# Substitutions in a minibinder against an L,D-TPase domain

The target is an L,D-TPase catalytic domain-containing protein from Gammaproteobacteria.

Target sequence: MKHKLIVVPFCLSAVACAPTDPSTMVVDDAGYTHYTMHYTMDNKGSSYFPEKRPATGRKVFIFDPKATAWAAYDAQGNRVKTGSASGGKDFCEDVGRPCRTVTGTFRVYSKKGEECTSSIYPIETNGGAKMPYCMHFNGGYSIHGAYEVPNYNASHGCVRVLPSAAKWLNENFVDVGTTVIVKPYN

Starting binder: QERLSFDELDEILEANGVPFAEFAEEIQKDPSPENPYIQILKKAGAKDFQSFLLDNIIKPSKEQQ

Predicted starting complex, target first:
């Protein structure tokens, strides 16, 4: 019950379901929530993640796939920001394998800006899918901006965050060497 | 023995005056055994550091999404 969707009447009408308020979530016909197409940022997880953690001397990004949310902590352990995230799903039918985000503690080892693209997806074109503000932390796993950040884990393994969040993380918070924690799925 | 960890890497890099960002960038440019930054790990006696680098520092030719 961490999210409520208020726009139920519009979801019963196929053409009229799109919200006009860019800060709202929309429930689709299958019951999944989506953000609007507008560039946005939220604060999902603000009551889930603690406001303070032990200081480590390094900035920390935490993704919790159970909460579909992320939190950013400064080097002193103070929470700076939280937001919606969507990580790897349990099984990716299109490639026929498990695709959960790797869990554990890592470091960001590479960043790119708005121009970042996948070398794999879409499979049909052998890559080229936009991954704006990508921040890689383990092998091919990254945090990146996406329009589709539903309230369930939906990716092939990367951590999707909202476009405004990705820009802020990349340009204002995350450095190469920032700690990334991916919490367990269960 | 356990393979190289981030904490052990931090100790090695600090002892050699090498920032993590510089280490990561230079390994990505040239992951060969002759790389001076890889030689730092060898001289420190780091265990199983090749698998650590492949997992944590080197971007594979094909990415996951």
């Amino acid at each position: 019950m961490k999210h409520k969707l208020i726009v139920v009447p519009f979801c019963l009408s196929a053409v009229a379901c799109a919200p006009t308020d860019p800060s709202t979530m929309v429930v689709d016909d299958a019951g999944y929530t989506h953000y609007t197409m507008h560039y946005t940022m939220d604060n999902k997880g603000s009551s889930y993640f603690p406001e303070k953690r032990p200081a480590t001397g390094r900035k920390v990004f935490i993704f919790d796939p159970k909460a579909t949310a992320w939190a950013a902590y400064d080097a002193q352990g103070n929470r700076v920001k939280t937001g919606s995230a969507s990580g790897g799903k349990d099984f990716c039918e299109d490639v026929g394998r498990p695709c959960r985000t790797v869990t554990g503690t890592f470091r960001v080892y590479s960043k790119k800006g708005e121009e970042c693209t996948s070398s794999i997806y879409p499979i049909e074109t052998n890559g080229g899918a936009k991954m704006p503000y990508c921040m890689h932390f383990n092998g091919g796993y990254s945090i990146h901006g996406a329009y589709e950040v539903p309230n369930y884990n939906a990716s092939h393994g990367c951590v999707r965050v909202l476009p405004s969040a990705a820009k802020w993380l990349n340009e204002n918070f995350v450095d190469v060497g920032t700690t990334v924690i991916v919490k367990p799925y269960n | 023995q356990e393979r190289l960890s981030f904490d052990e890497l931090d100790e090695i890099l600090e002892a050699n005056g090498v920032p993590f960002a510089e280490f990561a960038e230079e390994i990505q440019k040239d992951p060969s055994p002759e790389n001076p930054y890889i030689q730092i790990l060898k001289k420190a006696g780091a265990k199983d550091f090749q698998s650590f680098l492949l997992d944590n520092i080197i971007k594979p030719s094909k990415e996951q999404q």

All structures and binding outcomes here are computed predictions, not measurements.

## F20→Y + K59→N

Problem: Binder F20 rests against target R107, V176 and G177, while binder K59 lies on target Y109 and H136, near the like-charged K112. Does the F20→Y + K59→N mutant show enhanced predicted affinity over the starting design?

Solution: No, predicted affinity is greatly diminished, and the starting design remains the current lead. The mutant has no reliable placement on the target, so contacts cannot show which substitution is responsible.

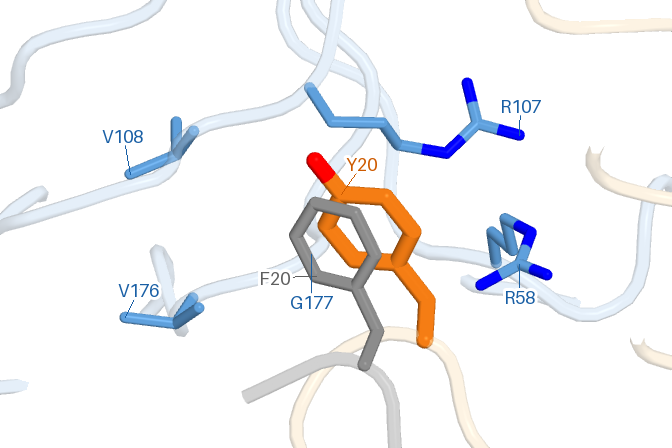
F20→Y near target R107, V176 and G177, with the old side chain gray, the new one orange and target residues blue. These views use one predicted model apiece and draw its polar contacts as dashes; the text counts only contacts that most of the models share.

## F49→P + I57→F

Problem: In binder helix 4, F49 makes no lasting target contact and I57 only grazes target Y109. Does F49→P + I57→F leave predicted affinity intact?

Solution: No, predicted affinity actually increases, and both substitutions carry forward. Binder F57 and A24 now pack against target Y109. Binder K59 leaves that ring and the repelling target K112, and binder P60 loses target G140. Aromatic packing plausibly explains the gain, though neither substitution is tested alone.

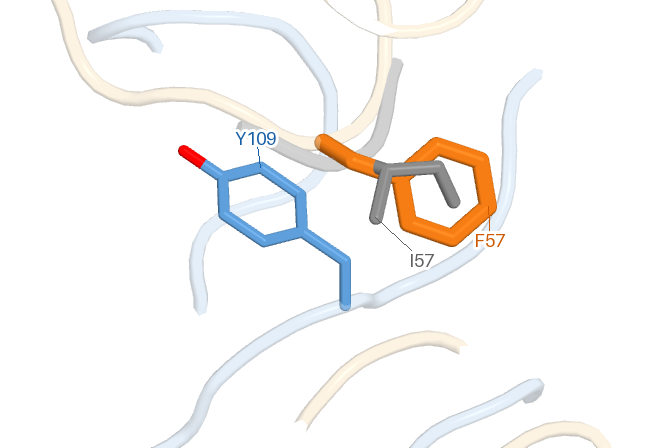
I57→F beside target Y109.

## F6→V + I58→V

Problem: F6, in binder helix 1, lies against target F106 and R107; binder loop residue I58 brushes target Y109 and G139. What's the verdict on F6→V + I58→V?

Solution: Unfavourable, with much weaker predicted binding, so the current lead stays. No dependable complex emerges. Valine may be too short to replace the ring at position 6, but either substitution could be responsible.

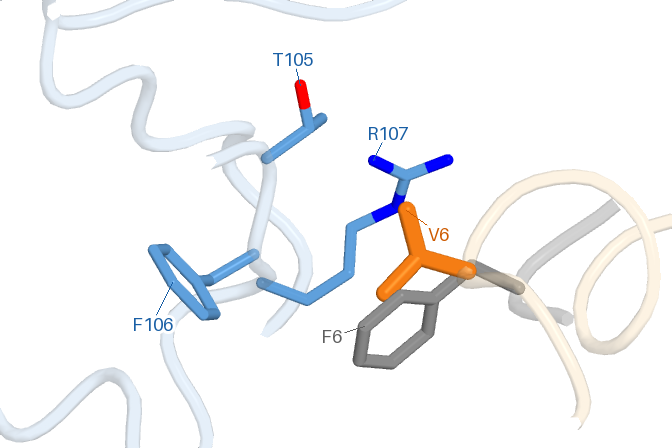
F6→V beside target T105, F106 and R107.

## D10→G + F57→V + I58→K

Problem: D10, in binder helix 1, forms salt bridges with target R58 and R107. Binder F57 packs against target Y109, which binder I58 skims. True or false: D10→G + F57→V + I58→K would boost predicted affinity.

Solution: False; predicted affinity falls sharply, and the mutant is dropped. Its binding position is uncertain. Removing both the charge that pairs with the arginines and an aromatic ring is a likely cause.

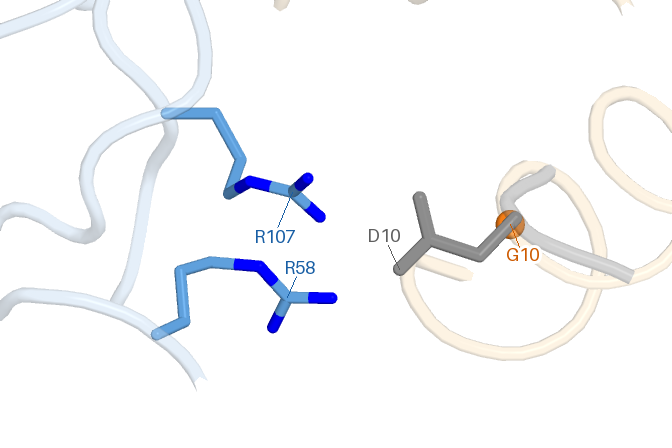
D10→G near target R58 and R107, with the mutant laid onto the earlier design's pose.

## F20→Y + P49→F + K59→P

Problem: F20, in binder helix 2, contacts target R107, V176 and G177. Binder P49 has no steady partner, and binder K59 leans on target H136. Weaker or stronger: the binder with F20→Y + P49→F + K59→P?

Solution: Weaker, by prediction, so the current lead holds. Binder Y20 keeps the same neighbours, F49 finds none, and P60 regains target G140. However, binder A24 and F57 lose target Y109, which binder P59 only grazes. Poorer packing around that tyrosine may explain the decline.

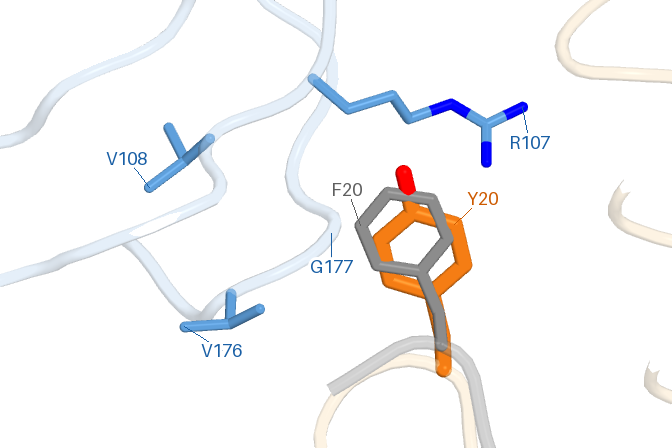
F20→Y among target R107, V108, V176 and G177.

## F6→L + A24→I

Problem: Binder F6 sits on target F106 and R107, and A24, in binder helix 2, meets target Y109. Does the F6→L + A24→I mutant show enhanced predicted affinity over the current lead?

Solution: No, predicted affinity is much diminished, and neither substitution is kept. Both positions retain their partners, and binder I24 adds target V176. Elsewhere, binder Q28 loses its packing on target Y109, backbone hydrogen bonds rearrange, and binder K59 approaches target K112 again. Extra bulk at position 24 may shift the fit.

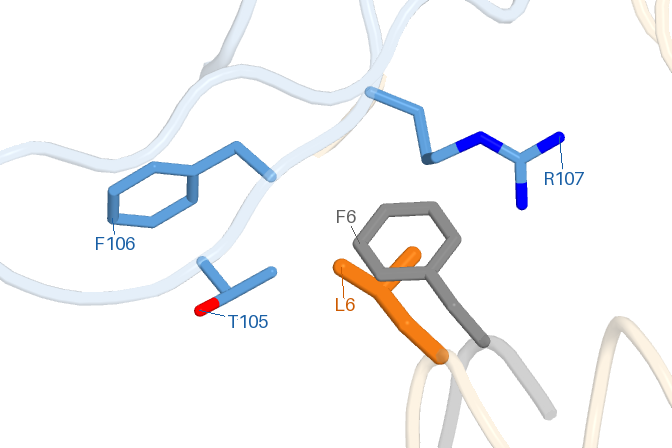
F6→L beside target T105, F106 and R107.

## I58→N + Q65→N

Problem: Binder I58 lightly touches target Y109 and G139, and the binder's terminal Q65 just reaches target I120. Does I58→N + Q65→N leave predicted affinity intact?

Solution: No, predicted affinity drops steeply, and the current lead stands. Binder N58 stays marginal, while N65 gains packing on target Y121 and a backbone hydrogen bond with target H156. Binder Q64 bonds to target R97, but binder K59 nears the like-charged target K112. These contacts do not readily explain so large a loss.

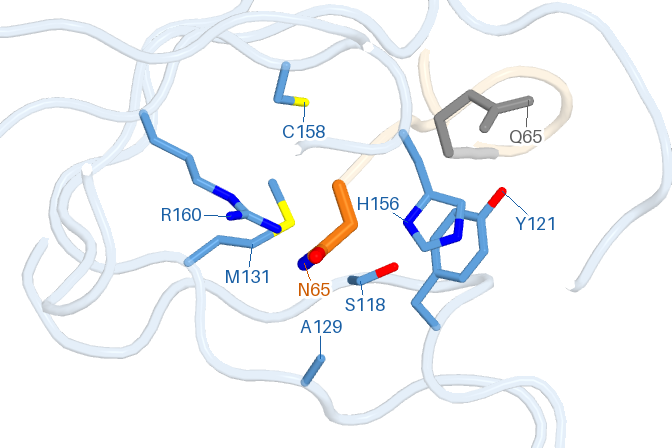
Q65→N near target Y121, M131 and H156, with the old binder laid onto the new pose.

## A24→V + N56→L

Problem: Binder A24 touches target Y109, and N56, in binder helix 4, hydrogen-bonds to target N138. What's the verdict on A24→V + N56→L?

Solution: Unfavourable, with far weaker predicted binding, so both are discarded. No trustworthy bound arrangement appears. Leucine's side chain cannot hydrogen-bond, and branched valine may crowd the tyrosine; either could contribute.

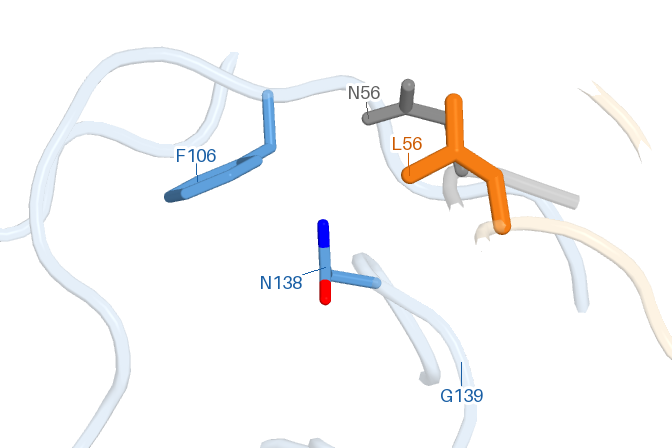
N56→L near target F106, N138 and G139.

## A24→L + I58→H

Problem: Binder A24 rests on target Y109, while binder I58 brushes target Y109 and G139. True or false: A24→L + I58→H would boost predicted affinity.

Solution: False; predicted affinity goes far down, leaving the current lead in place. The mutant cannot be positioned with confidence. Every mutant that enlarges binder A24 or replaces I58 fares badly, suggesting limited room at the first and perhaps a structural role for the second, though neither is isolated.

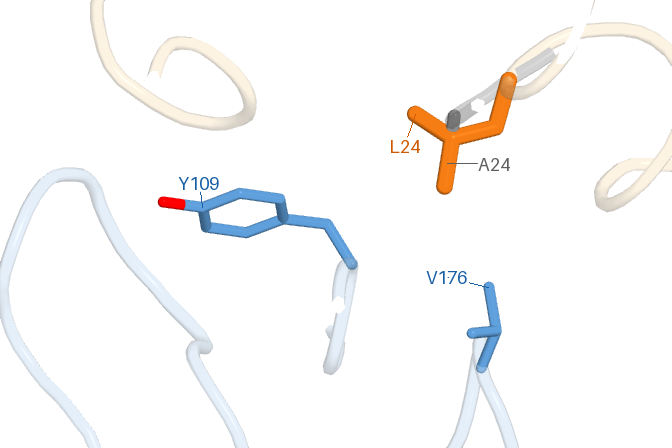
A24→L near target Y109 and V176.

## F6→Y + F20→Y

Problem: Binder F6 covers target F106 and R107, and binder F20 covers target R107, V176 and G177. Weaker or stronger: the binder with F6→Y + F20→Y?

Solution: Much weaker in the prediction, and the mutant is set aside. Both tyrosines keep the same partners, so contacts leave the loss unexplained. One possibility is that an added hydroxyl sheds water without gaining a hydrogen bond in return.

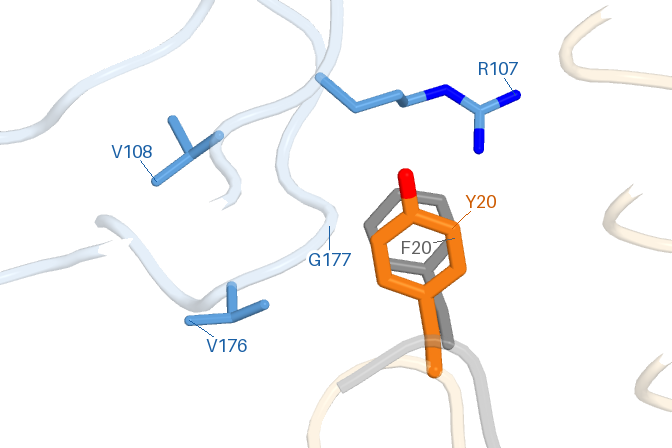
F20→Y beside target R107, V108, V176 and G177.

## K59→N + S61→D

Problem: Binder loop residue K59 lies against target H136, and S61, in binder helix 5, has no steady contact in the current lead. Does the K59→N + S61→D mutant show enhanced predicted affinity?

Solution: Yes, predicted affinity is enhanced, and this becomes the current lead. Binder N59 hydrogen-bonds to target H136, bonds through its backbone to target Y109, and touches target G139. Binder D61 bonds through its backbone to target S119 and packs against target I120. These bonds probably help. K59→N also appears in the poor mutant with F20→Y, suggesting that the accompanying residues matter.

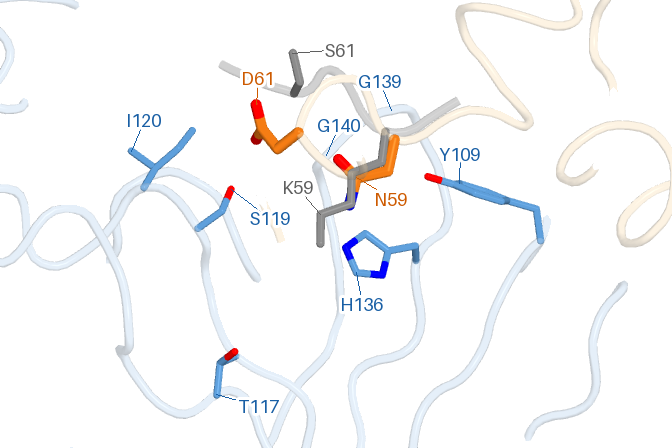
K59→N + S61→D near target Y109, S119, I120, H136 and G139.

## F6→I + D10→T + N59→L

Problem: Binder F6 contacts target F106 and R107, binder D10 pairs with target R58 and R107, and binder N59 bonds to target Y109 and H136. Does F6→I + D10→T + N59→L leave predicted affinity intact?

Solution: No, predicted affinity drops heavily, and none is kept. Binder I6 still packs, but T10 offers only a hydrogen bond to target R107, and L59 merely rests on target H136. Binder D55 also loses its bonds to target N138 and G139. New contacts, including a salt bridge from binder E14 to target R58, apparently cannot replace the lost polar network.

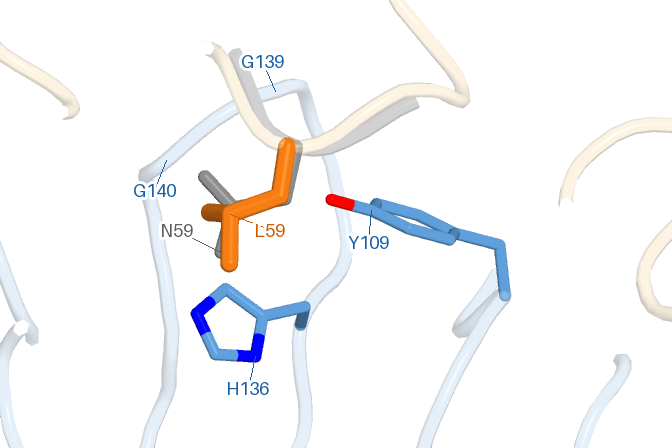
N59→L near target Y109, H136, G139 and G140.

## F6→Y + A21→W

Problem: Binder F6 lies on target F106 and R107, and A21, in binder helix 2, touches target V176. What's the verdict on F6→Y + A21→W?

Solution: Unfavourable, with weaker predicted binding, so the current lead stays. Both positions keep their partners. Binder D55 loses its bond to target N138, while binder N56 gains a backbone bond with target G139. The larger side chains may nudge the binder out of its preferred fit.

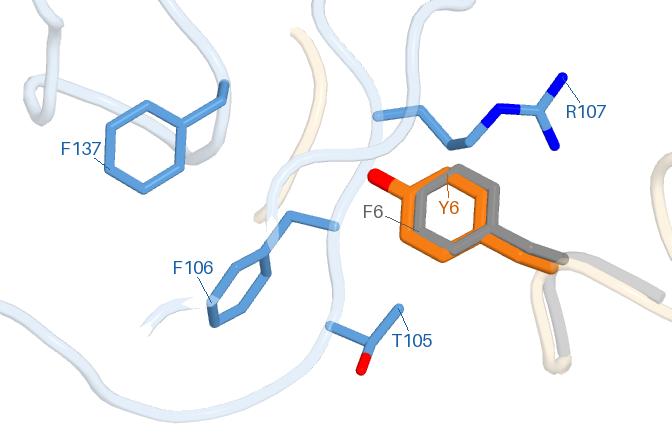
F6→Y among target T105, F106, R107 and F137.

## N56→S + D61→P

Problem: Binder N56 hydrogen-bonds to target N138, and binder D61 engages target S119 and I120. True or false: N56→S + D61→P would boost predicted affinity.

Solution: False; predicted affinity stays about level, and the current lead is retained. Binder S56 only skims the target around N138, and binder P61 holds no steady contact. The contacts do not explain this tolerance, though proline's rigidity might offset the lost bonds.

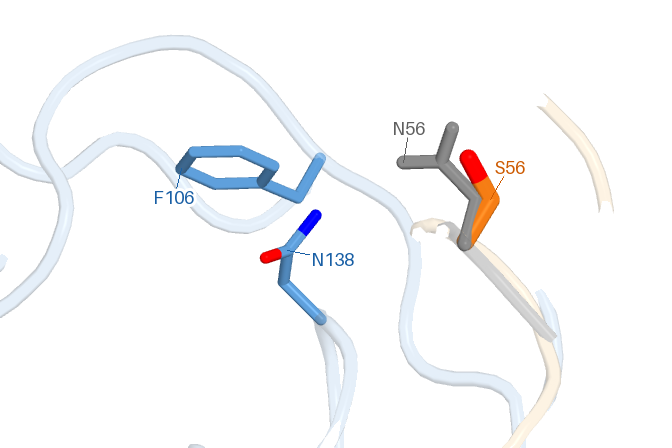
N56→S near target F106 and N138.

## R3→A + L54→R + D61→E

Problem: R3, in the binder's opening loop, and L54, in its helix 4, lack lasting target contacts. Binder D61 bonds through its backbone to target S119 and touches target I120. Weaker or stronger: the binder with R3→A + L54→R + D61→E?

Solution: Stronger, by prediction, and all three carry forward. Binder E61 keeps the old contacts and adds side-chain hydrogen bonds to both the backbone and the hydroxyl of target S119. Glutamate's longer reach is a plausible reason, although binder A3 and R54, still without steady contacts, could contribute indirectly.

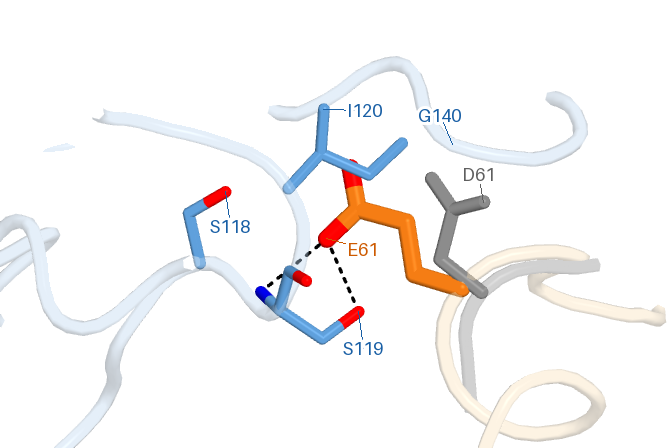
D61→E near target S118, S119, I120 and G140.

## What this target wants

The best design carries R3→A + F49→P + L54→R + I57→F + K59→N + S61→E and is predicted to bind far better than the start, with a confidently modelled interface.

Final binder: QEALSFDELDEILEANGVPFAEFAEEIQKDPSPENPYIQILKKAGAKDPQSFLRDNFINPEKEQQ

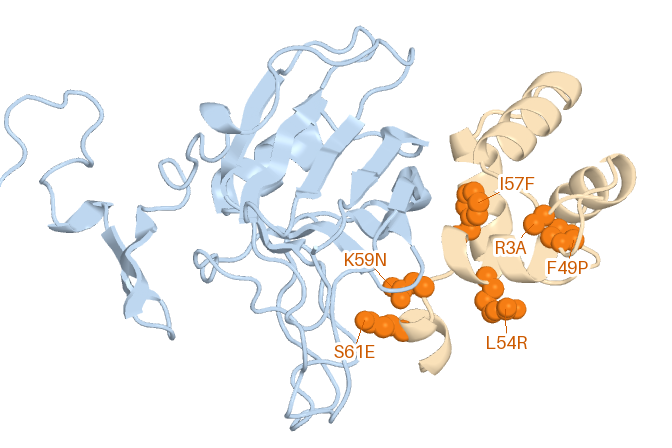
The whole final complex, with the target pale blue, the binder pale orange and side chains that differ from the start as orange spheres.

The predictions favour phenylalanines at binder positions 6 and 20, against target F106, R107 and V176, with an aspartate at binder position 10 pairing with target R58 and R107. Around target Y109, they favour an aromatic ring at binder position 57, a small alanine at 24 and a hydrogen-bonding glutamine at 28.

Polar contacts carry much of the remaining modelled interface. Binder N59 bonds to target H136, binder E61 reaches target S119, and the backbone of binder D55 holds target N138 and G139. Binder positions 56 and 61 show some tolerance, since serine and proline together leave predicted binding about level.

The predictions disfavour mutants with tyrosine at binder position 6 or 20, aliphatic residues at 6, extra bulk at 21 or 24, no charge at 10, or a replacement for I58, despite its light target contact. Because the substitutions come in groups, each single-position preference remains an inference.